Nineteen trials on a minibinder for a bacterial PTS component

The target is the D-glucosaminate-specific PTS system IIB component from Eubacteriales, possibly one domain of it, and the binder is a 68-residue minibinder.

Target sequence: MANIGLIRIDYRLVHGQVVVRWSKAVHPDRIVVIDDVLCKDEMMMLVYKMAAPKNYEFSLLGTSDFIEKWKADTFQDETLLVLFQTVESCYKAFEEGMPMDKVQLGNCPKEPGKTDVCKYIFLSDAEAGMLEKMKESGVTICMQNVPDDRELKYSVIEKKMKK

Starting binder, the first parent sequence: MEEFLRRFREMLDSGASLEELAEYLEEMGEYMVGNLQEKIKATDEGIEEYDDFIDQLIEMIREWNRRQ

Here is the predicted structure of the unmutated complex.
């Protein structure tokens, strides 16, 4: 049965922090991007495959497709590094039954109306609500940009969102 | 990296097939990712160069998609 070494929410998906720092920290067999829009964009799929380190397998899949492959034991004994672009995409996978022990927020960009939670992490009330529901179901929520940084815990989100 | 982006843009503008684009990206990715991993291992500046390259490539594709 495959093992999920990291679930990371990162708006930039396969970028330098993932290529160099997180891939080395996790030592995955496969990097998996789960995205219901990108999985239908052949050109974007080619770009992210090109961006991923050559020494790992790479898959860009829709949510239901990933869950079907997971249930079918398609990944066998692989260690997976799983990436979502947004909190909403991760929450959708959670609702559809993807197993999640821990979710790391790496980059959630600034947008109008979002709350500044910590460096690189801005959240809307809707996104915070999604994370709260995951936390209530037993998912560990943390924030960390690079492996050398101190890991920030869910309580930071809770405090910042309670204005 | 700028030369790779320029050639990729030219291929898009000239109507290159998906297979031709994939072959070019694979060729350049082996070179670019390998060099960038060596730089990123050494400096944060290398990470920003890599990220800028990927961002420009993505924007180029988004612009192309809007024309289709």
């Amino acid at each position: 049965m495959a093992n999920i070494g990291l679930i990371r929410i990162d708006y930039r998906l396969v970028h330098g922090q993932v290529v160099v720092r997180w891939s080395k920290a996790v030592h995955p067999d496969r990097i998996v991007v789960i995205d219901d829009v990108l999985c239908k964009d052949e050109m974007m799929m080619l770009v992210y495959k090109m961006a991923a380190p050559k020494n790992y397998e790479f898959s860009l899949l829709g949510t239901s497709d990933f869950i079907e492959k997971w249930k079918a034991d398609t990944f066998q004994d692989e260690t997976l590094l799983v990436l979502f672009q947004t909190v909403e995409s991760c929450y959708k996978a959670f609702e559809e039954g993807m197993p999640m022990d821990k979710v790391q927020l790496g980059n959630c960009p600034k947008e109008p109306g979002k709350t500044d939670v910590c460096k690189y992490i801005f959240l809307s009330d809707a996104e915070a609500g999604m994370l709260e529901k995951m936390k209530e179901s037993g998912v560990t929520i943390c924030m960390q940009n690079v492996p050398d940084d101190r890991e920030l815990k869910y309580s930071v989100i809770e405090k910042k969102m309670k204005k | 990296m700028e030369e790779f982006l320029r050639r990729f843009r030219e291929m898009l503008d000239s109507g290159a097939s998906l297979e031709e684009l994939a072959e070019y990206l694979e060729e350049m990715g082996e070179y670019m990712v390998g060099n960038l991993q060596e730089k990123i291992k050494a400096t944060d500046e290398g990470i920003e160069e890599y990220d800028d390259f990927i961002d420009q490539l993505i924007e180029m594709i988004r612009e192309w998609n809007r024309r289709q």

Every structure and every change in binding described here was computed by a model; none was measured in an experiment.

Trial 1 combined two mutations, D51G and L57A. In the D51G, L57A variant, the predicted interaction with the target was greatly weakened, so the parent sequence stayed as it was. Both positions lie on the binder's third helix. Asp51 had formed a salt bridge with the target's Arg12, packed against His15, and hydrogen-bonded through its side chain to the backbone of Gly16. Gly51 has no side chain, and only its backbone still reached Arg12. Leu57 had packed on the target's Val47, while the smaller Ala57 made no lasting contact. Lost charge and lost nonpolar surface probably both mattered, but the trial cannot separate them.

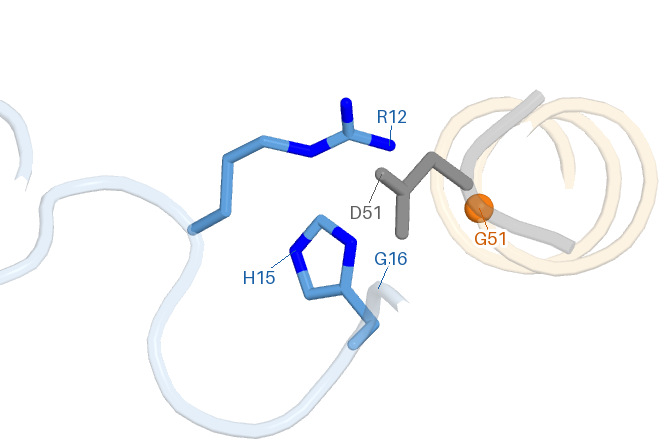
Close-up of D51G near target residues Arg12, His15 and Gly16, with the old side chain in gray, the new one in orange and the target's residues in blue. Throughout, dashed lines are the polar contacts of just the one model drawn; the text follows the consensus of the predictions, so the two can differ.

Trial 2 tested Y50D, also on the third helix. The predicted interaction between the target and the Y50D variant suffered, and the parent sequence was kept. Tyr50 had packed against the target's His15, Gly16, Val19 and Ala51, and its side chain had hydrogen-bonded to the backbone of Ala51. Asp50 held none of these contacts. A likely reason is that a short, charged side chain cannot replace the broad aromatic surface of tyrosine.

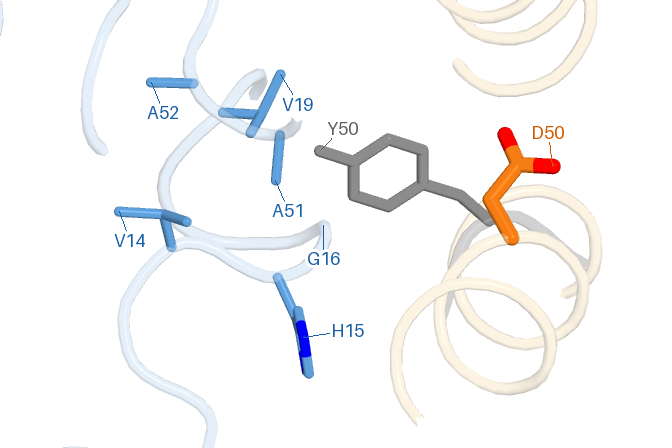
Close-up of Y50D, with target residues Val14, His15, Gly16, Val19, Ala51 and Ala52.

Trial 3 tested I40T, near the end of the second helix. Following I40T, this binder was predicted to bind the target more strongly, and the variant became the new parent sequence. The contacts at the position itself do not explain this: Ile40 had packed on the target's Val20, and Thr40 touched nothing steadily. Elsewhere, the binder's Glu26 gained a salt bridge with the target's Lys54, Leu36 reached Val19, and Val33 moved from Met50 to Pro53. These gains may have outweighed the loss.

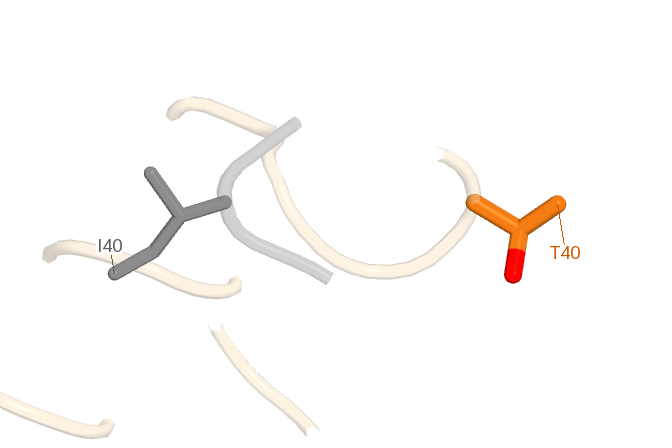
Close-up of I40T, with the old binder laid onto the new pose and no target residue close enough to be drawn.

Trial 4 tested I47M on the third helix. I47M — predicted call: no real difference, so the parent sequence stood. Ile47 had packed on the target's Gly16 and Val20; Met47 kept Gly16 and exchanged Val20 for Gln17 and Arg21. One nonpolar side chain replaced another, which may be why so little changed, even though the salt bridge between the binder's Glu26 and the target's Lys54 disappeared.

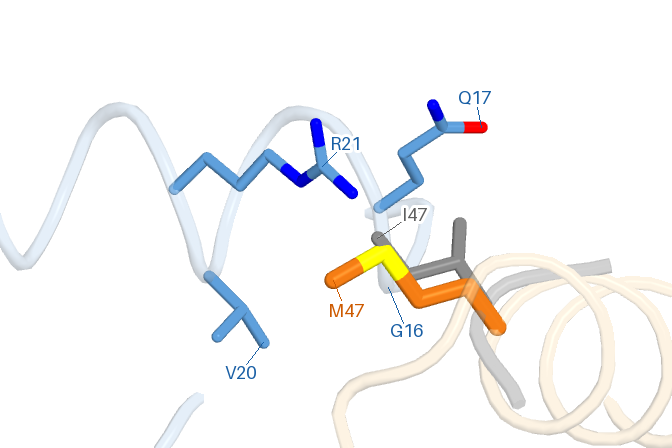
Close-up of I47M, with target residues Gly16, Gln17, Val20 and Arg21.

Trial 5 paired L36I, on the second helix, with D55Y, on the third. L36I and D55Y together rendered the binder less potent at binding the target, by prediction, and they were not carried forward. Leu36 had packed on the target's Val19 and Val20, and Ile36 kept only Val20. Asp55 had formed a salt bridge with the target's Arg12, which the uncharged Tyr55 could not do. The lost charge pairing is a plausible cause, but the share of each mutation is unknown.

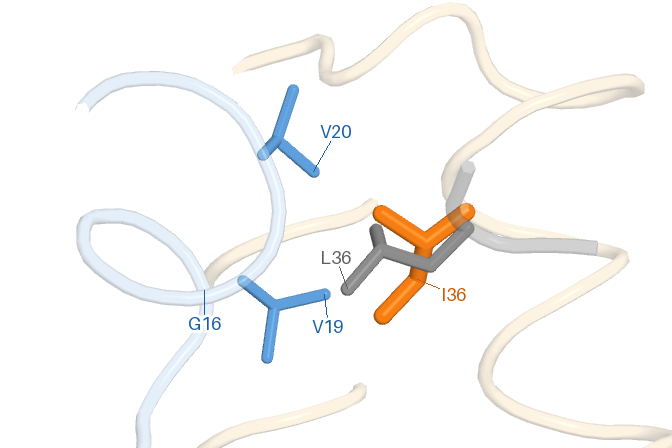
Close-up of L36I, with target residues Gly16, Val19 and Val20.

Trial 6 tested M28I in the middle of the second helix. In the M28I variant, the predicted interaction with the target was essentially preserved, and the parent sequence was retained. Met28 had made no steady contact, and Ile28 only grazed the target's Met50. Swapping nonpolar side chains at the edge of the contact area would be expected to matter little. The binder's Asp51 did lose its contacts with His15, with no clear predicted cost.

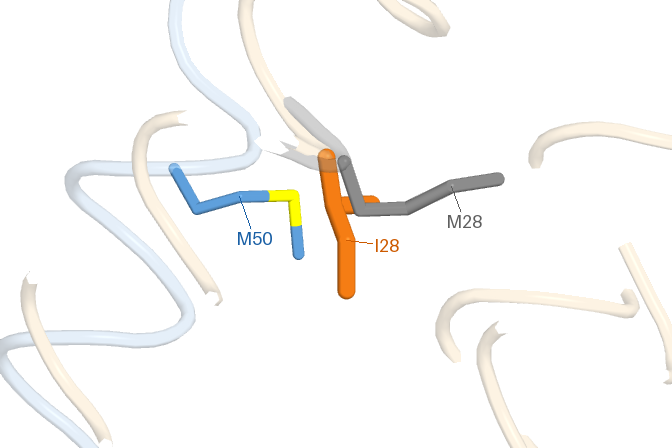
Close-up of M28I beside target residue Met50.

Trial 7 combined T43D, in the loop between the second and third helices, with D51S. The predicted interaction between the target and the T43D, D51S variant was about unaffected, and the parent sequence did not change. Residue 43 touched nothing before or after. Ser51 lost the salt bridge with the target's Arg12 but kept its side-chain hydrogen bonds to His15 and to the backbone of Gly16. The binder's Glu48 and Asp52 both formed new salt bridges with Arg12, which may have made up for the missing charge.

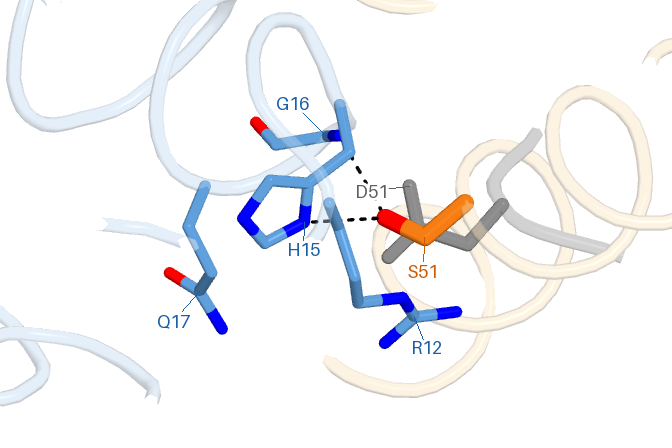
Close-up of D51S, with target residues Arg12, His15, Gly16 and Gln17.

Trial 8 paired L18E, early in the second helix, with I61L, late in the third. Following L18E and I61L, this binder was predicted to bind the target more weakly, so the parent sequence remained. Leu18 had packed on the target's Glu42, Met43 and Leu46; Glu18 instead placed a negative charge near the negative Glu42. Leu61 kept Ile61's contacts with Met43 and Met44 and added Val47. The contacts therefore point toward L18E as the problem, though neither mutation was tried alone.

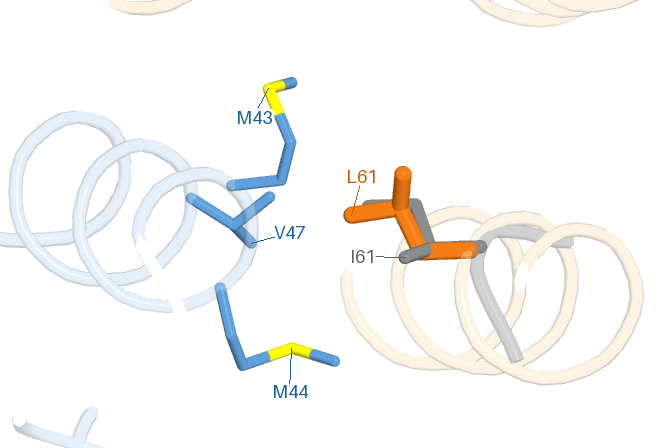
Close-up of I61L, with target residues Met43, Met44 and Val47.

Trial 9 tested A22V on the second helix. A22V — predicted call: worse, and the parent sequence was kept. Ala22 and Val22 both packed on the target's Leu46, so the position itself looked much the same. Its neighbors did not: the binder's Leu18 and Leu25 both let go of Leu46, and Leu25 also lost Met50. The bulkier valine may have pushed them away.

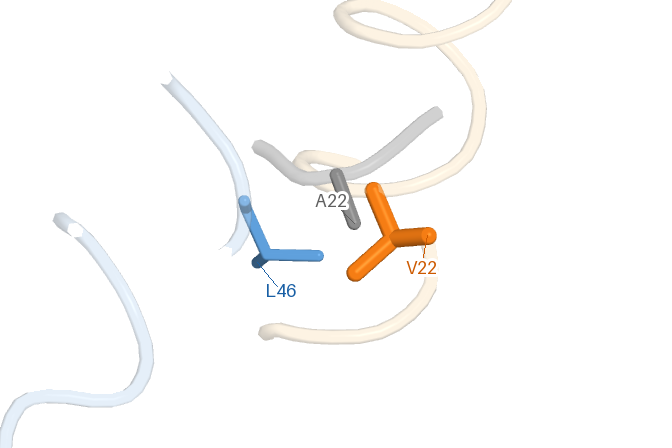
Close-up of A22V beside target residue Leu46.

Trial 10 tested E26Q, one helical turn further along. E26Q rendered the binder neither clearly more nor clearly less potent at binding the target, according to the model, and it was not adopted. Glu26 had formed a salt bridge with the target's Lys54; the uncharged Gln26 made no steady contact. Since the predicted binding hardly moved, that salt bridge probably contributed little.

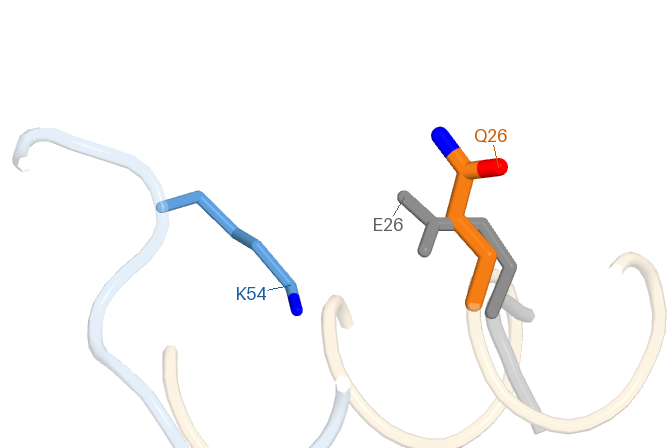
Close-up of E26Q beside target residue Lys54.

Trial 11 combined F8M, on the first helix, with D51I. In the F8M, D51I variant, the predicted interaction with the target was greatly weakened, and the parent sequence held its place. Phe8 had only brushed the target's Met43, and Met8 did not reach it. Ile51 still packed on His15 and Gly16 but gave up the salt bridge with Arg12 and both side-chain hydrogen bonds. Losing that polar network is a reasonable explanation, although F8M may have contributed.

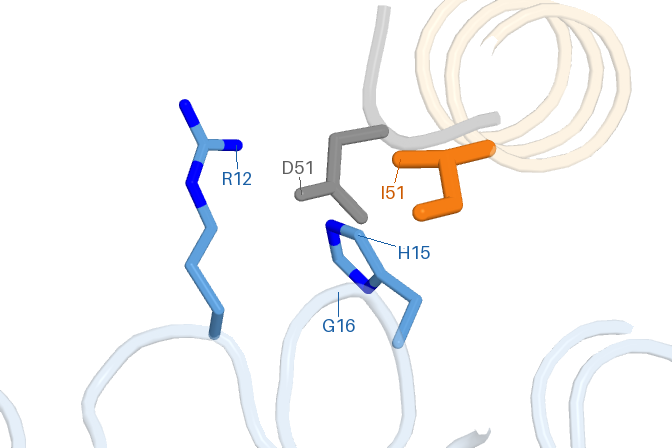
Close-up of D51I, with target residues Arg12, His15 and Gly16.

Trial 12 combined E26Q with T43W. The predicted interaction between the target and the E26Q, T43W variant suffered badly, and the parent sequence was unchanged. The model did not settle on a reliable arrangement for this complex, so its contacts cannot be read. E26Q alone had made little difference in trial 10, which puts suspicion on T43W: a large aromatic side chain in the loop may not be tolerated.

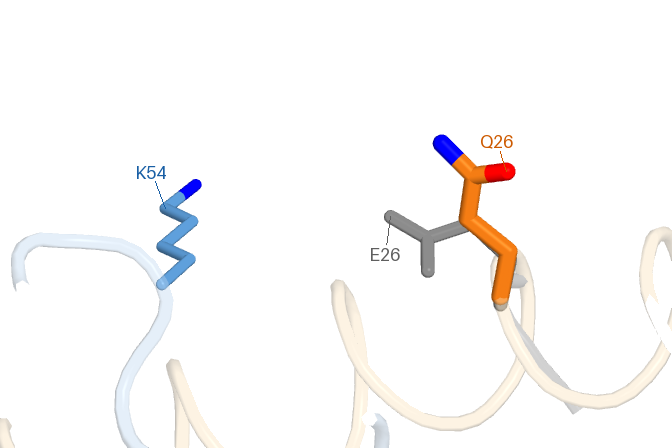
Close-up of E26Q beside target residue Lys54.

Trial 13 combined F8R with L36I. Following F8R and L36I, this binder was predicted to bind the target far more weakly, and the parent sequence carried on. Again the modelled complex was too uncertain to interpret contact by contact. In the parent, Phe8 lay at the edge of the target's Met43, and Leu36 packed on Val19 and Val20. Placing a positive charge at a largely nonpolar position may have hurt, but the two mutations cannot be separated.

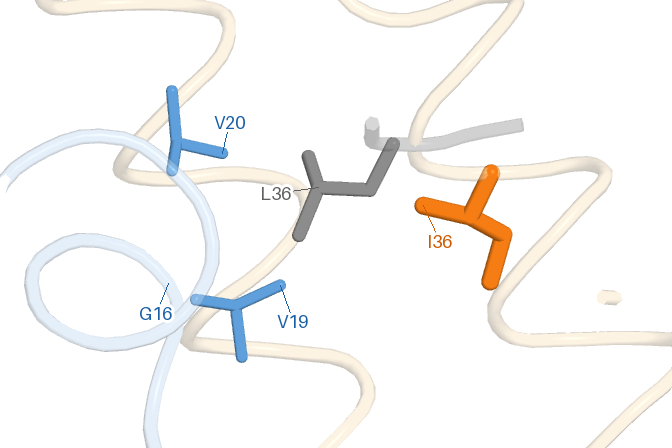
Close-up of L36I, with the variant laid onto the earlier design's pose and target residues Gly16, Val19 and Val20 drawn.

Trial 14 combined G29Y, on the second helix, with D51N. G29Y and D51N — predicted call: worse, so the parent sequence stayed. Tyr29 did find surface, packing on the target's Lys49 and Met50. Asn51, which has no charge, lost the salt bridge with Arg12 and the hydrogen bonds to His15 and Gly16. The binder also shifted on the target, and its Leu18 and Val33 lost contacts. The new packing apparently did not repay those losses.

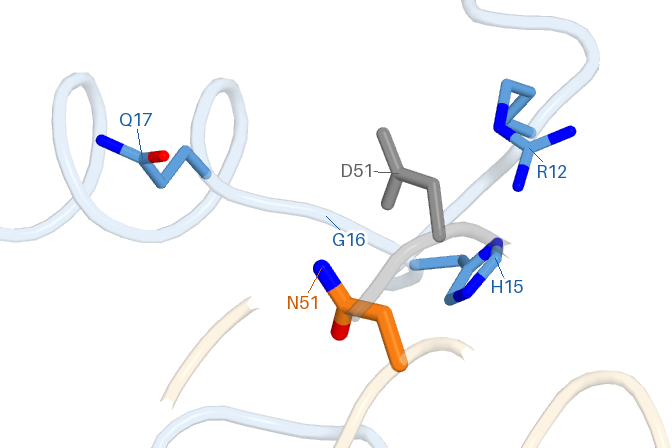
Close-up of D51N, with target residues Arg12, His15, Gly16 and Gln17.

Trial 15 paired L21K with A42L, at opposite ends of the second helix. L21K and A42L together rendered the binder less potent at binding the target, by prediction, and neither was carried forward. Lys21 still packed on the target's Met43, as Leu21 had, but it brought a charge to a nonpolar patch. Ala42 had packed on Val20, and the larger Leu42 did not. The binder shifted and several contacts were rearranged, so the cause remains open.

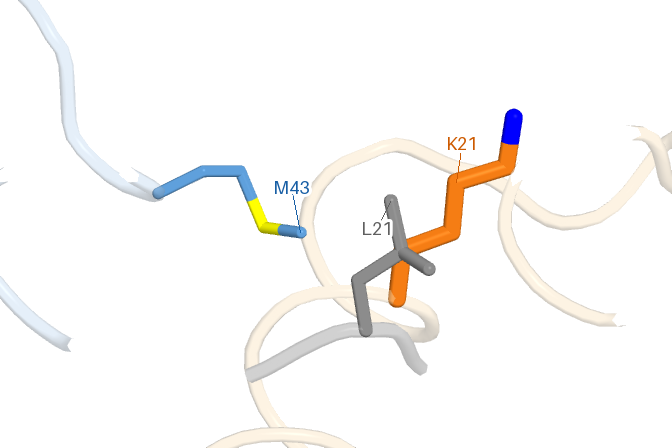
Close-up of L21K beside target residue Met43, with the old binder laid onto the new pose.

Trial 16 paired L25V with Q37H, both on the second helix. In the L25V, Q37H variant, the predicted interaction with the target was weakened, and the parent sequence was kept. Leu25 had packed on the target's Leu46 and Met50, while the shorter Val25 reached only Met50. Position 37 packed on Pro53 in either form. The lost nonpolar contact at position 25 is the likelier reason, though not an isolated one.

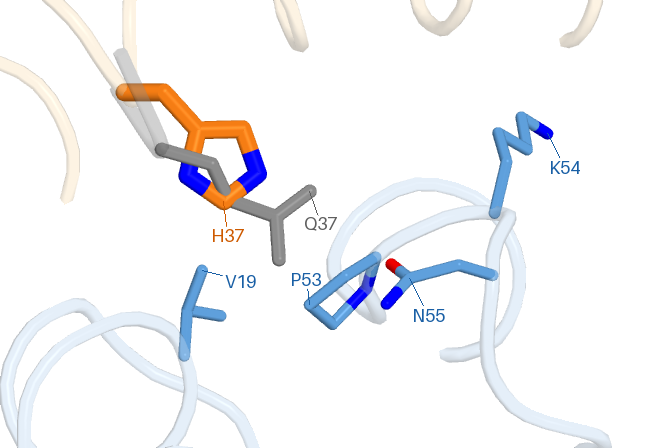
Close-up of Q37H, with target residues Val19, Pro53, Lys54 and Asn55.

Trial 17 combined L12V, on the first helix, with A22V. The predicted interaction between the target and the L12V, A22V variant benefited, and this double mutant became the new parent sequence. A22V alone had been predicted to weaken binding in trial 9, so its effect depended on its partner. Leu12 had only grazed the target's Met43, and Val12 made no steady contact. With the binder shifted, Val22 packed on Glu42, and Leu25 gained Met43 and Val47. The smaller Val12 may have made room for Val22, but L12V was never tested alone.

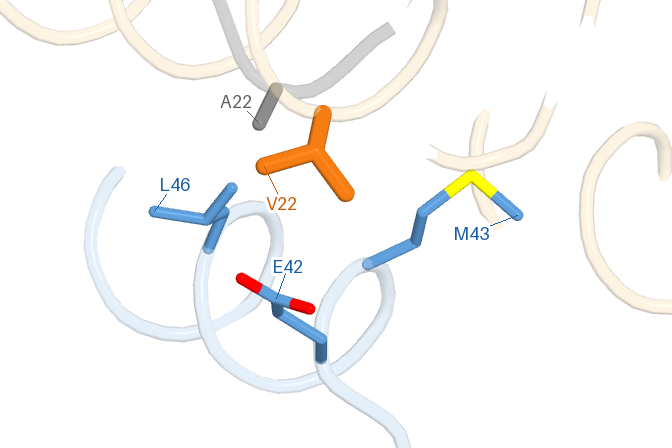
Close-up of A22V, with the old binder laid onto the new pose and target residues Glu42, Met43 and Leu46 drawn.

Trial 18 paired E26L with M28L. Following E26L and M28L, this binder was predicted to bind the target more weakly, so the parent sequence stood. Leu26 kept its packing on the target's Leu46 and removed a negative charge from near Glu42, which might have been expected to help. Leu28, however, lost the contact that Met28 now made with Met50. The binder's Glu38 also lost its salt bridge with Lys54. These losses fit the result without showing which mutation caused it.

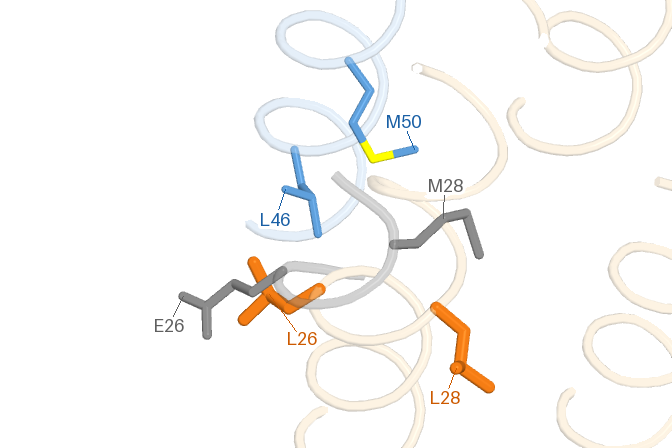
Close-up of E26L and M28L, with target residues Leu46 and Met50.

Trial 19 paired K41L, at the end of the second helix, with R62N, late in the third. K41L and R62N — predicted call: better, and the pair entered the parent sequence. Lys41 had hydrogen-bonded through its side chain to the backbone of the target's Ala51; Leu41 only skimmed Val20 and Pro53. Arg62 had packed on Met44, and Asn62 hardly reached it. The direct contacts thus do not explain the gain. Elsewhere, the binder's Val22 regained Leu46, Met32 reached Met50, and Gln37 packed on Pro53, which may have helped.

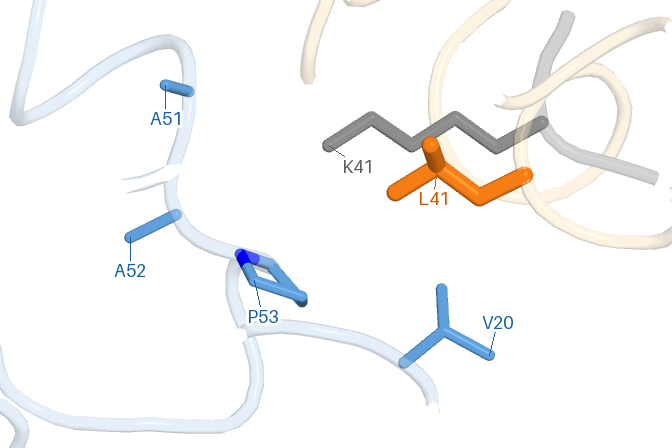
Close-up of K41L, with target residues Val20, Ala51, Ala52 and Pro53.

The best design overall was therefore the parent sequence after trial 19, carrying L12V, A22V, I40T, K41L and R62N. Its predicted binding was far stronger than that of the starting binder.

Final binder sequence: MEEFLRRFREMVDSGASLEELVEYLEEMGEYMVGNLQEKTLATDEGIEEYDDFIDQLIEMINEWNRRQ

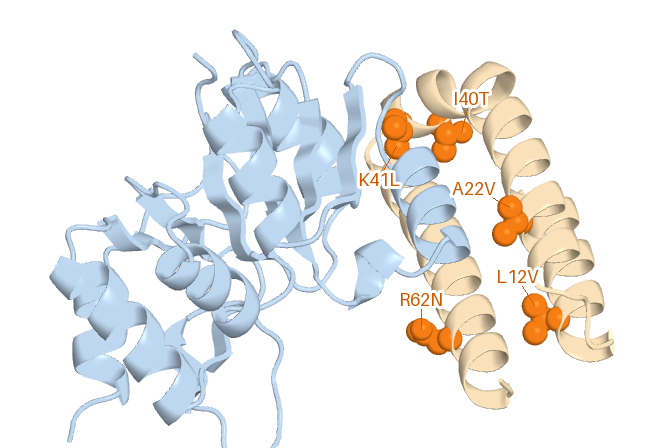
The whole final complex, with the target in pale blue, the binder in pale orange and the side chains that differ from the start shown as orange spheres.

Taken together, the predictions favor a binder that covers the target's nonpolar ridge, Met43, Leu46, Val47 and Met50, with nonpolar side chains. On the second helix, Leu18, Leu21, Val22, Leu25, Met28 and Met32 do this in the final design; on the third, Leu57, Ile58 and Ile61 do. Charge at position 18 or 21 and a shorter side chain at 25 each came with weaker predicted binding, always alongside another mutation. Valine at 22 was favored only together with L12V.

Around the target's Arg12, His15 and Gly16, the predictions favor polar and acidic side chains. Asp55 pairs with Arg12, and Asp51 hydrogen-bonds to the backbone of Gly16. At position 51, glycine, isoleucine and asparagine lost that bond and accompanied weaker predictions, whereas serine kept it and held steady, all in combination with other mutations. Position 50 favors tyrosine over aspartate, and position 47 accepts either isoleucine or methionine.

The salt bridge from Glu26 to Lys54 appears dispensable. Large aromatic side chains in the loop at position 43 are best avoided, and changes to Phe8 deserve caution, since both came with much weaker predictions in paired trials. Finally, I40T and the K41L, R62N pair were favored without better contacts of their own, a reminder that counting contacts at the mutated position does not always foretell the predicted result.